Researcher: The target is a bacterial RNase H type-1 domain-containing protein: MSKVLIYTDGGARNNPGPAGAGVIAYEGQRKLFEIKKFLGERTNNAAEYEAVILALTEAKRRGYASREIEVRMDSELIQRQLTDEYQIKEETLWPKYMKVHNLLVAHFPHVRFIHVPREENREADKLVNEAIDEGE

The starting nanobody is: EVQLVESGGGVVQPGGSLRLSCAASGSIFRNSSMYWYRQAAGIERELIATIYRDGGTIYVDSVKGRFTISRDNSENTMYLQMNSLRAEDTGLYYCAALYVEDNTVSNYWGQGTLVTVSS

Modelled complex:
């Protein structure tokens, strides 16, 4: 079966500030789903984690959890934290990290976390900005 | 092949203490994060503690201040010291090691050790 590609982005204005999450998922050229969500007051890093959680939660709901899944993000820091290459010093991120782990263990046997250049994440970034604009 | 073996589970009264051990075989221990998960009846496994290669730790809020994860790299053994145990801590406790290959996250699992907290 073809791989499910999920692009995630999260961001806040004024870090912390009004924040949004953006998610868009594909199989080949076919769009499977997209999410934009206003998060209220968050840091950039918290918003990035929340975008990953939203993406995995929706993929499970739609029945994609057993597929080969590639989660793409433009944050090298978050990608390295999710693969345990970097420690997470900020304790407020711990619950989000643990929630991702619990989702993976329970439902997602075949997930890769990939860092991509920002220009390859434009669609997710657009959804973030729309979410913030609409939720302000 | 990687093997993880938990020990130290048992029956204990509320407020009591237990120390769990996880013995690892092979070379995975020295270069990996290690984890404790627990599974109560009818509930999916939950991550309760992480320990990084260099000893940094993460805890879920429900065990913070009561449980301590530690590792002894010379003995390829991880521990979970559980203090002030509560009935809701009852469950199967699993140790796990993270395996990352080509950015794919996979866990190796032990068989679990049962902790029962009851009067």
């Amino acid at each position: 079966m073809s791989k499910v590609l999920i692009y995630t982005d999260g961001g806040a204005r004024n870090n912390p500030g009004p924040a949004g999450a953006g998610v868009i998922a594909y199989e080949g050229q076919r769009k499977l789903f997209e999410i934009k969500k206003f998060l209220g007051e968050r840091t950039n890093n918290a918003a990035e984690y929340e975008a990953v959680i939203l993406a995995l939660t929706e993929a499970k709901r739609r029945g994609y959890a057993s597929r080969e899944i590639e989660v793409r993000m433009d944050s090298e820091l978050i990608q390295r934290q999710l693969t345990d290459e970097y420690q997470i010093k900020e304790e407020t991120l711990w619950p989000k990290y643990m929630k991702v782990h619990n989702l993976l263990v329970a439902h997602f046997p075949h997930v890769r976390f990939i860092h991509v250049p920002r220009e390859e994440n434009r669609e997710a970034d657009k959804l973030v900005n729309e979410a913030i604009d609409e939720g302000e | 092949e990687v093997q993880l073996v938990e020990s130290g589970g048992g029956v204990v009264q509320p407020g009591g203490s237990l120390r769990l051990s996880c013995a690892a075989s092979g070379s995975i221990f020295r270069n990996s994060s290690m984890y404790w998960y627990r599974q109560a009846a009818g509930i999916e496994r939950e991550l309760i503690a992480t320990i990084y290669r260099d000893g940094g730790t993460i805890y879920v809020d429900s065990v913070k201040g009561r449980f301590t994860i530690s590792r002894d790299n010379s003995e390829n053994t991880m521990y979970l010291q559980m203090n002030s145990l509560r009935a809701e801590d009852t469950g199967l406790y699993y140790c796990a090691a993270l395996y990352v290959e080509d950015n794919t996250v996979s866990n190796y699992w032990g068989q679990g050790t049962l902790v029962t907290v009851s009067s």

Where does it sit?

Modeller: Structures and binding outcomes here are all computed predictions, not measurements, and numbering runs sequentially along each chain, without an antibody scheme. CDR1 and CDR2 meet the target loop carrying D84, Q87 and I88. CDR2 and the framework cover the target's helical W94, Y97, M98 and H101, while CDR3 reaches its strand at V111 to F113.

Researcher: What does S33->N/D102->Y do, in CDR1 and CDR3?

Modeller: It makes a poorer predicted binder. Binder S33 hydrogen-bonds to target D84 and rests against it, whereas asparagine only bonds to its backbone. Tyrosine gives up D102's salt bridge and backbone hydrogen bond with target R112, and neighbouring CDR3 contacts with target F113 go too. Either swap could be responsible.

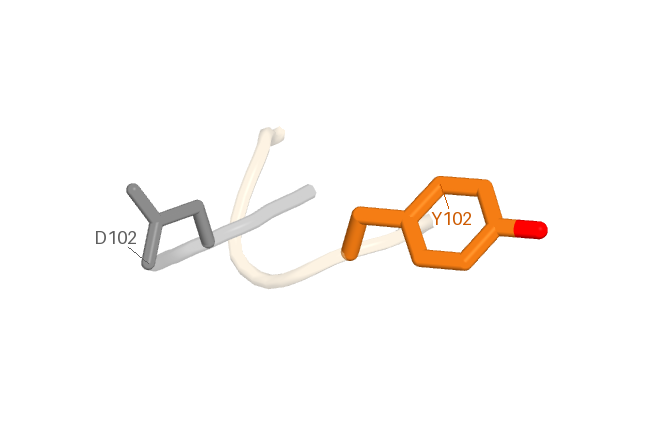
D102->Y with the old binder overlaid on the new pose, old side chain gray and new orange; target residues, otherwise blue, are too distant to appear. Throughout, dashed lines are the polar contacts of just the one model drawn; the discussion ignores those that don't recur across predictions.

Researcher: And Y59->W/T104->D, in CDR2 and CDR3?

Modeller: This mutant ranks better and becomes the parent for further swaps. Either ring at 59 only grazes target W94 and M98, and position 104 stays marginal. Binder T50 gains a hydrogen bond to target Y97, but CDR3 loses bonds to target R112 and F113, so the contacts don't readily explain the gain.

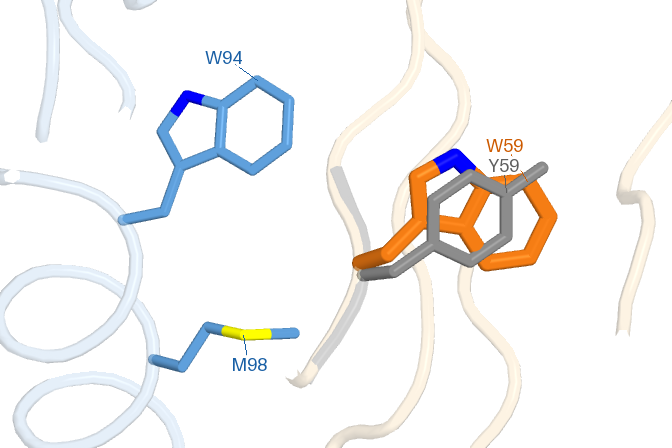
Y59->W beside target W94 and M98.

Researcher: How about I58->L/N103->R, in the same loops?

Modeller: It is predicted to bind more weakly. Leucine lies against the same target residues as isoleucine: I88, W94, Y97 and M98. Arginine loses the asparagine's packing against target R112 and I114, and binder T50's new bond disappears. Charge repulsion from R112 may contribute.

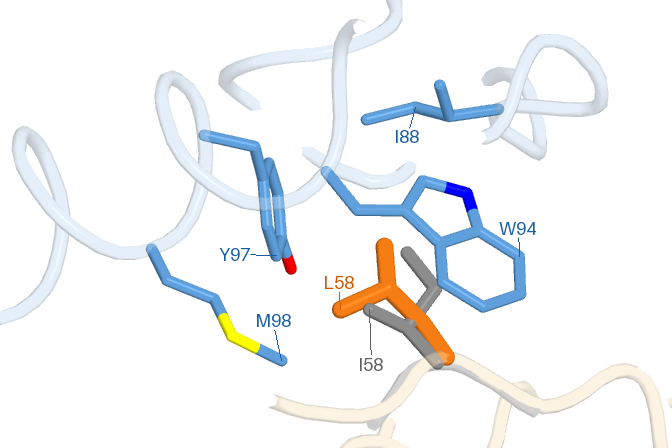
I58->L among target I88, W94, Y97 and M98.

Researcher: What about N103->G/D104->T, both in CDR3?

Modeller: The pair is predicted to be beneficial, and this is the new parent. Glycine and the restored threonine only brush target V111 and R112, but binder V105 gains a backbone-to-backbone hydrogen bond with V111. Glycine's flexibility may let the loop settle along the strand, though the swaps aren't separated.

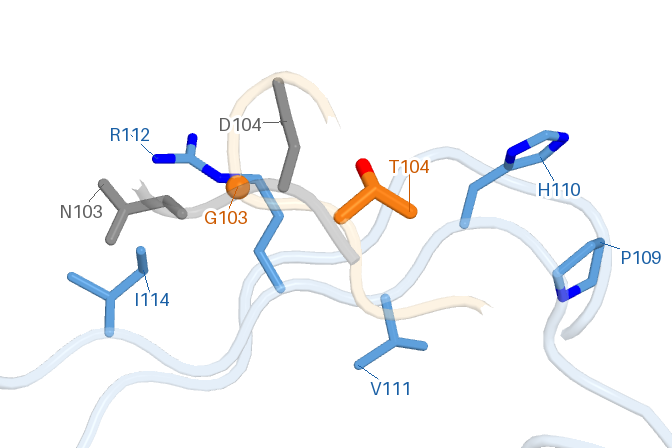
N103->G/D104->T near target P109, H110, V111, R112 and I114.

Researcher: How does S33->N/W59->Y fare?

Modeller: It ranks far worse. Asparagine touches target D84 without serine's hydrogen bond. Binder W59 leans on target W94 in this parent, and tyrosine hardly reaches it. Hydrogen bonds to the backbone of target I88 and V111 also vanish.

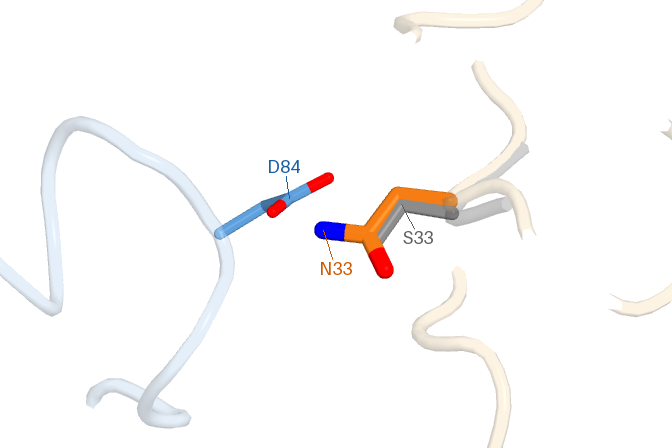
S33->N beside target D84.

Researcher: And I58->H/G103->W?

Modeller: A much weaker binder is expected. Of isoleucine's four target partners, the more polar histidine keeps only W94. Tryptophan finds target Q79, E85 and I114 and pairs with the backbone of F113, but the pose shifts and the framework loses hydrogen bonds to target N102 and H107. New local contacts need not improve the whole interface.

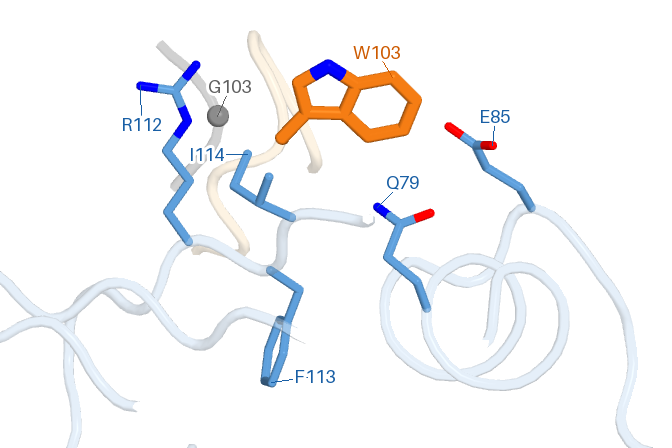
G103->W with target Q79, E85, R112, F113 and I114.

Researcher: What happens with S33->G/Y52->W, in CDR1 and CDR2?

Modeller: It is predicted to be strongly deleterious. Glycine has no hydroxyl to offer target D84. Tryptophan still covers target D84 and Q87, but merely rests against I88, where tyrosine bonds to the backbone. Added contacts elsewhere apparently can't replace those two hydrogen bonds.

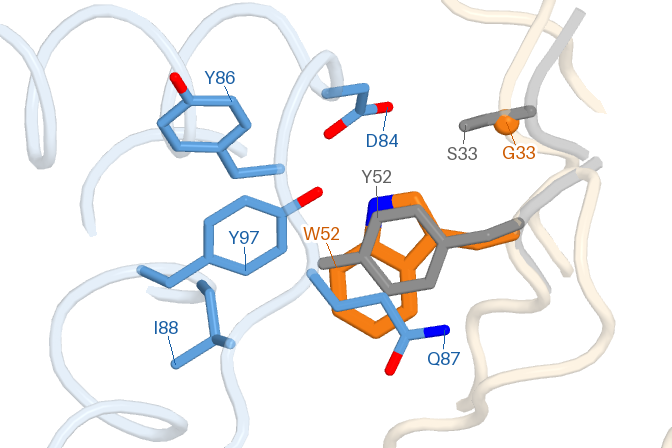
S33->G/Y52->W facing target D84, Y86, Q87, I88 and Y97.

Researcher: And Y52->D/I58->V, within CDR2?

Modeller: That is a far poorer predicted binder. No reliable pose emerges, so its contacts can't be read. Plausibly, aspartate replaces a useful ring with a negative charge beside target D84, while valine fills less of the hydrophobic patch.

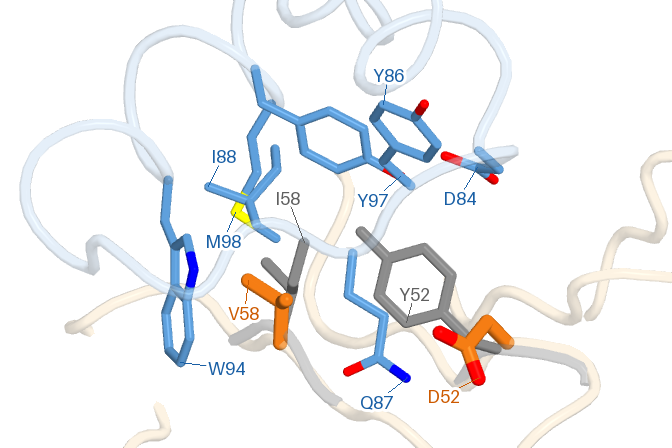
Y52->D/I58->V overlaid on the parent's pose, near target D84, Q87, I88, W94, Y97 and M98.

Researcher: What of Y35->W/V105->A, in CDR1 and CDR3?

Modeller: It ranks worse. Tryptophan preserves the hydrogen bond to target D84 and adds contact with H101. Alanine, however, loses valine's packing against target F113 and its backbone bond to V111, which seems the likelier cost.

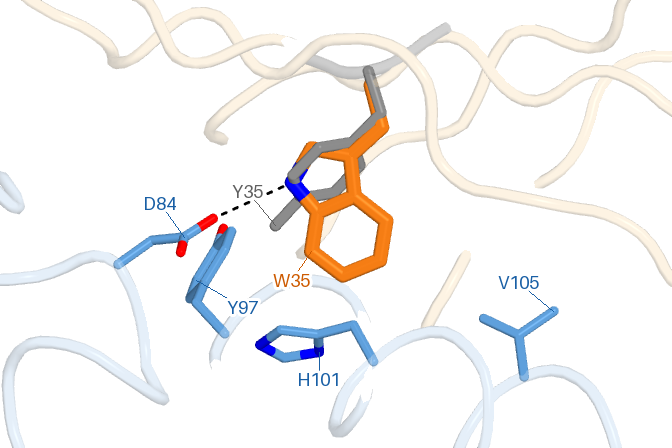
Y35->W with target D84, Y97, H101 and V105.

Researcher: How does N31->L/W59->Y compare?

Modeller: It is predicted to be neutral, so the parent stays. Neither residue at CDR1 position 31 makes lasting contact, and tyrosine again loosens contact with target W94. This suggests W59 is dispensable, and that S33->N causes most of the drop in S33->N/W59->Y.

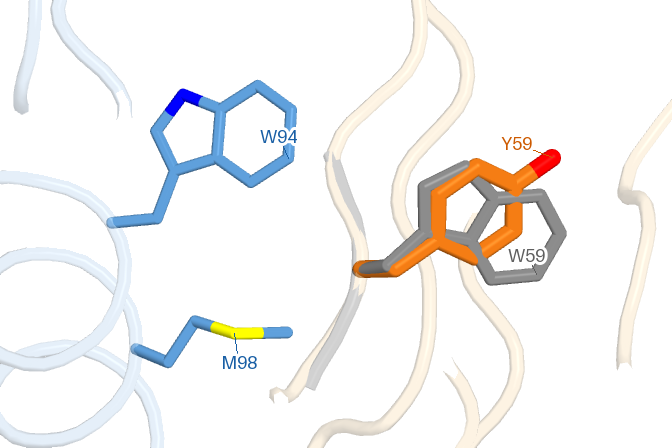
W59->Y beside target W94 and M98.

Researcher: And G56->E/I58->R, in CDR2?

Modeller: This mutant is predicted to bind much more weakly. Glutamate makes fuller contact with target Q87 than glycine does. Arginine keeps target W94 and bonds to the backbone of I88, but leaves Y97 and M98, while binder Y52 loses its own bond to I88. A charged group probably suits this greasy patch badly.

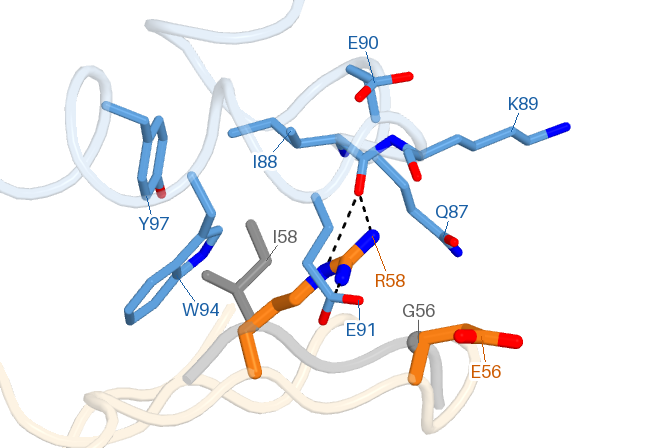
G56->E/I58->R near target Q87 through E91, W94 and Y97.

Researcher: What does D54->E/I58->R give?

Modeller: Another far poorer predicted binder. The longer glutamate loses D54's hydrogen bond to target Q87. Arginine gains a salt bridge with target E91 yet again surrenders most of isoleucine's packing. The pose moves, breaking framework bonds to target N102 and H107.

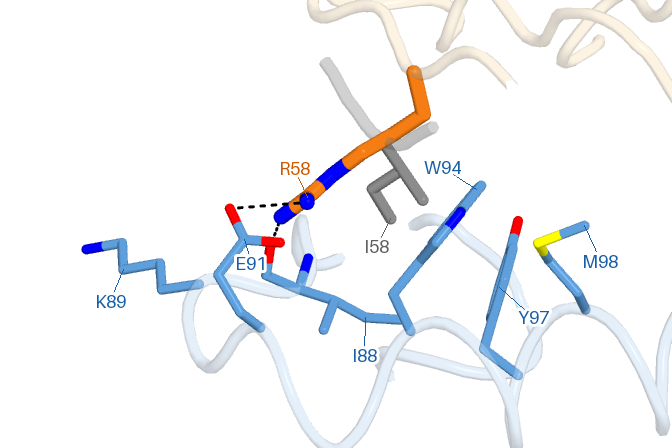
I58->R among target I88, K89, E91, W94, Y97 and M98.

Researcher: And I58->L/D102->R?

Modeller: It is expected to be a weaker binder. This time leucine loses target I88, as does binder Y52's hydrogen bond. The parent's D102 has a backbone hydrogen bond with target R112, but arginine only skims that residue, perhaps because like charges repel.

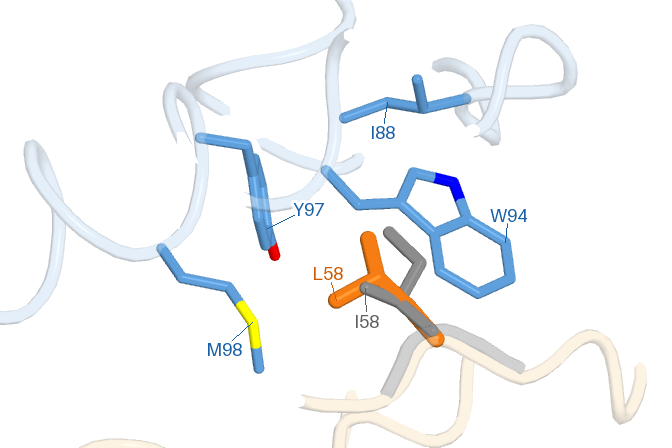
I58->L with target I88, W94, Y97 and M98.

Researcher: What about G56->P/W59->Y?

Modeller: It ranks about level with the parent, which is kept. Proline settles against target Q87, and tyrosine only grazes W94. Binder Y52 and D54 lose their hydrogen bonds to target I88 and Q87, so neither bond appears indispensable; proline's packing may compensate.

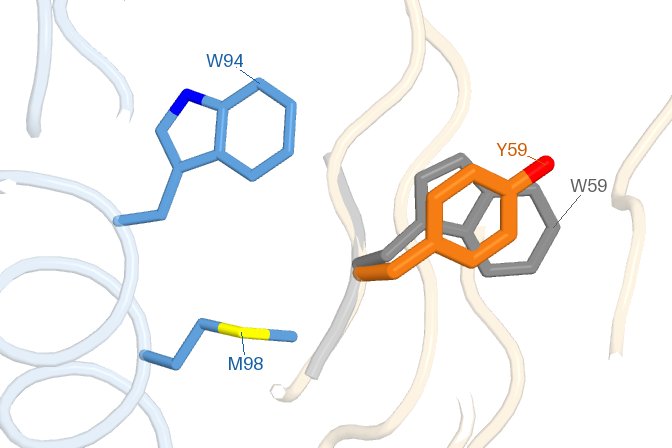
W59->Y next to target W94 and M98.

Researcher: And T50->L/Y52->W, in CDR2?

Modeller: Predicted binding is much weaker. Leucine touches target Y97 but can't make threonine's hydrogen bond. Tryptophan trades the bond to target I88 for one to D84, while binder I58 loses I88 and binder L98 loses D84. The two bulkier side chains may crowd their neighbours.

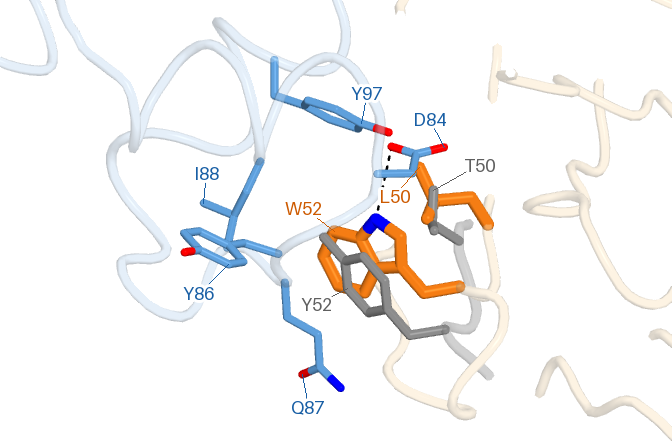
T50->L/Y52->W facing target D84, Y86, Q87, I88 and Y97.

Researcher: Which design is best overall?

Modeller: The one carrying Y59->W/N103->G, with threonine back at 104. It ranks far better than the start and has a confidently predicted interface: EVQLVESGGGVVQPGGSLRLSCAASGSIFRNSSMYWYRQAAGIERELIATIYRDGGTIWVDSVKGRFTISRDNSENTMYLQMNSLRAEDTGLYYCAALYVEDGTVSNYWGQGTLVTVSS

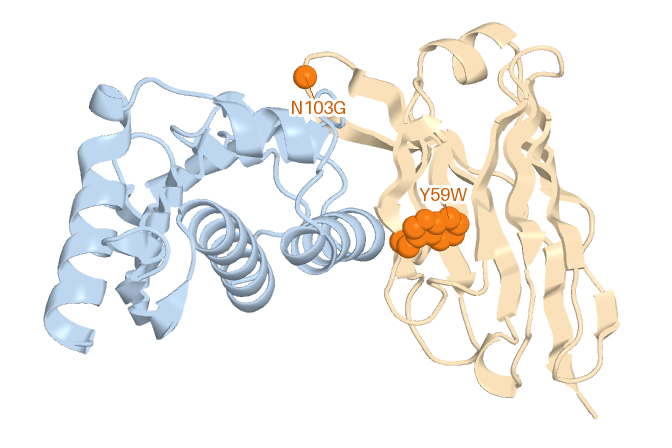
The final complex, target pale blue and binder pale orange, with the changes from the start, Y59->W/N103->G, as orange spheres.

Researcher: What does this target want from a binder?

Modeller: The predictions favor isoleucine at binder 58 against target I88, W94, Y97 and M98, with hydroxyl-bearing binder residues nearby: S33 and Y35 for target D84, T50 for Y97, and Y52 along the loop to I88. Every mutant altering 33, 52 or 58 ranks worse, though always with a second swap. In CDR3 they favor aspartate at 102, glycine at 103 and valine at 105 along the target strand. Framework contacts, including binder L47 on target M98 and H101 and binder K64's salt bridge with target E91, persist but are untested.

Binder positions 31, 56 and 59 look tolerant. The predictions disfavor polar or charged residues at 58, tryptophan or aspartate at 52, replacing S33, trimming binder V105, and placing arginine near target R112.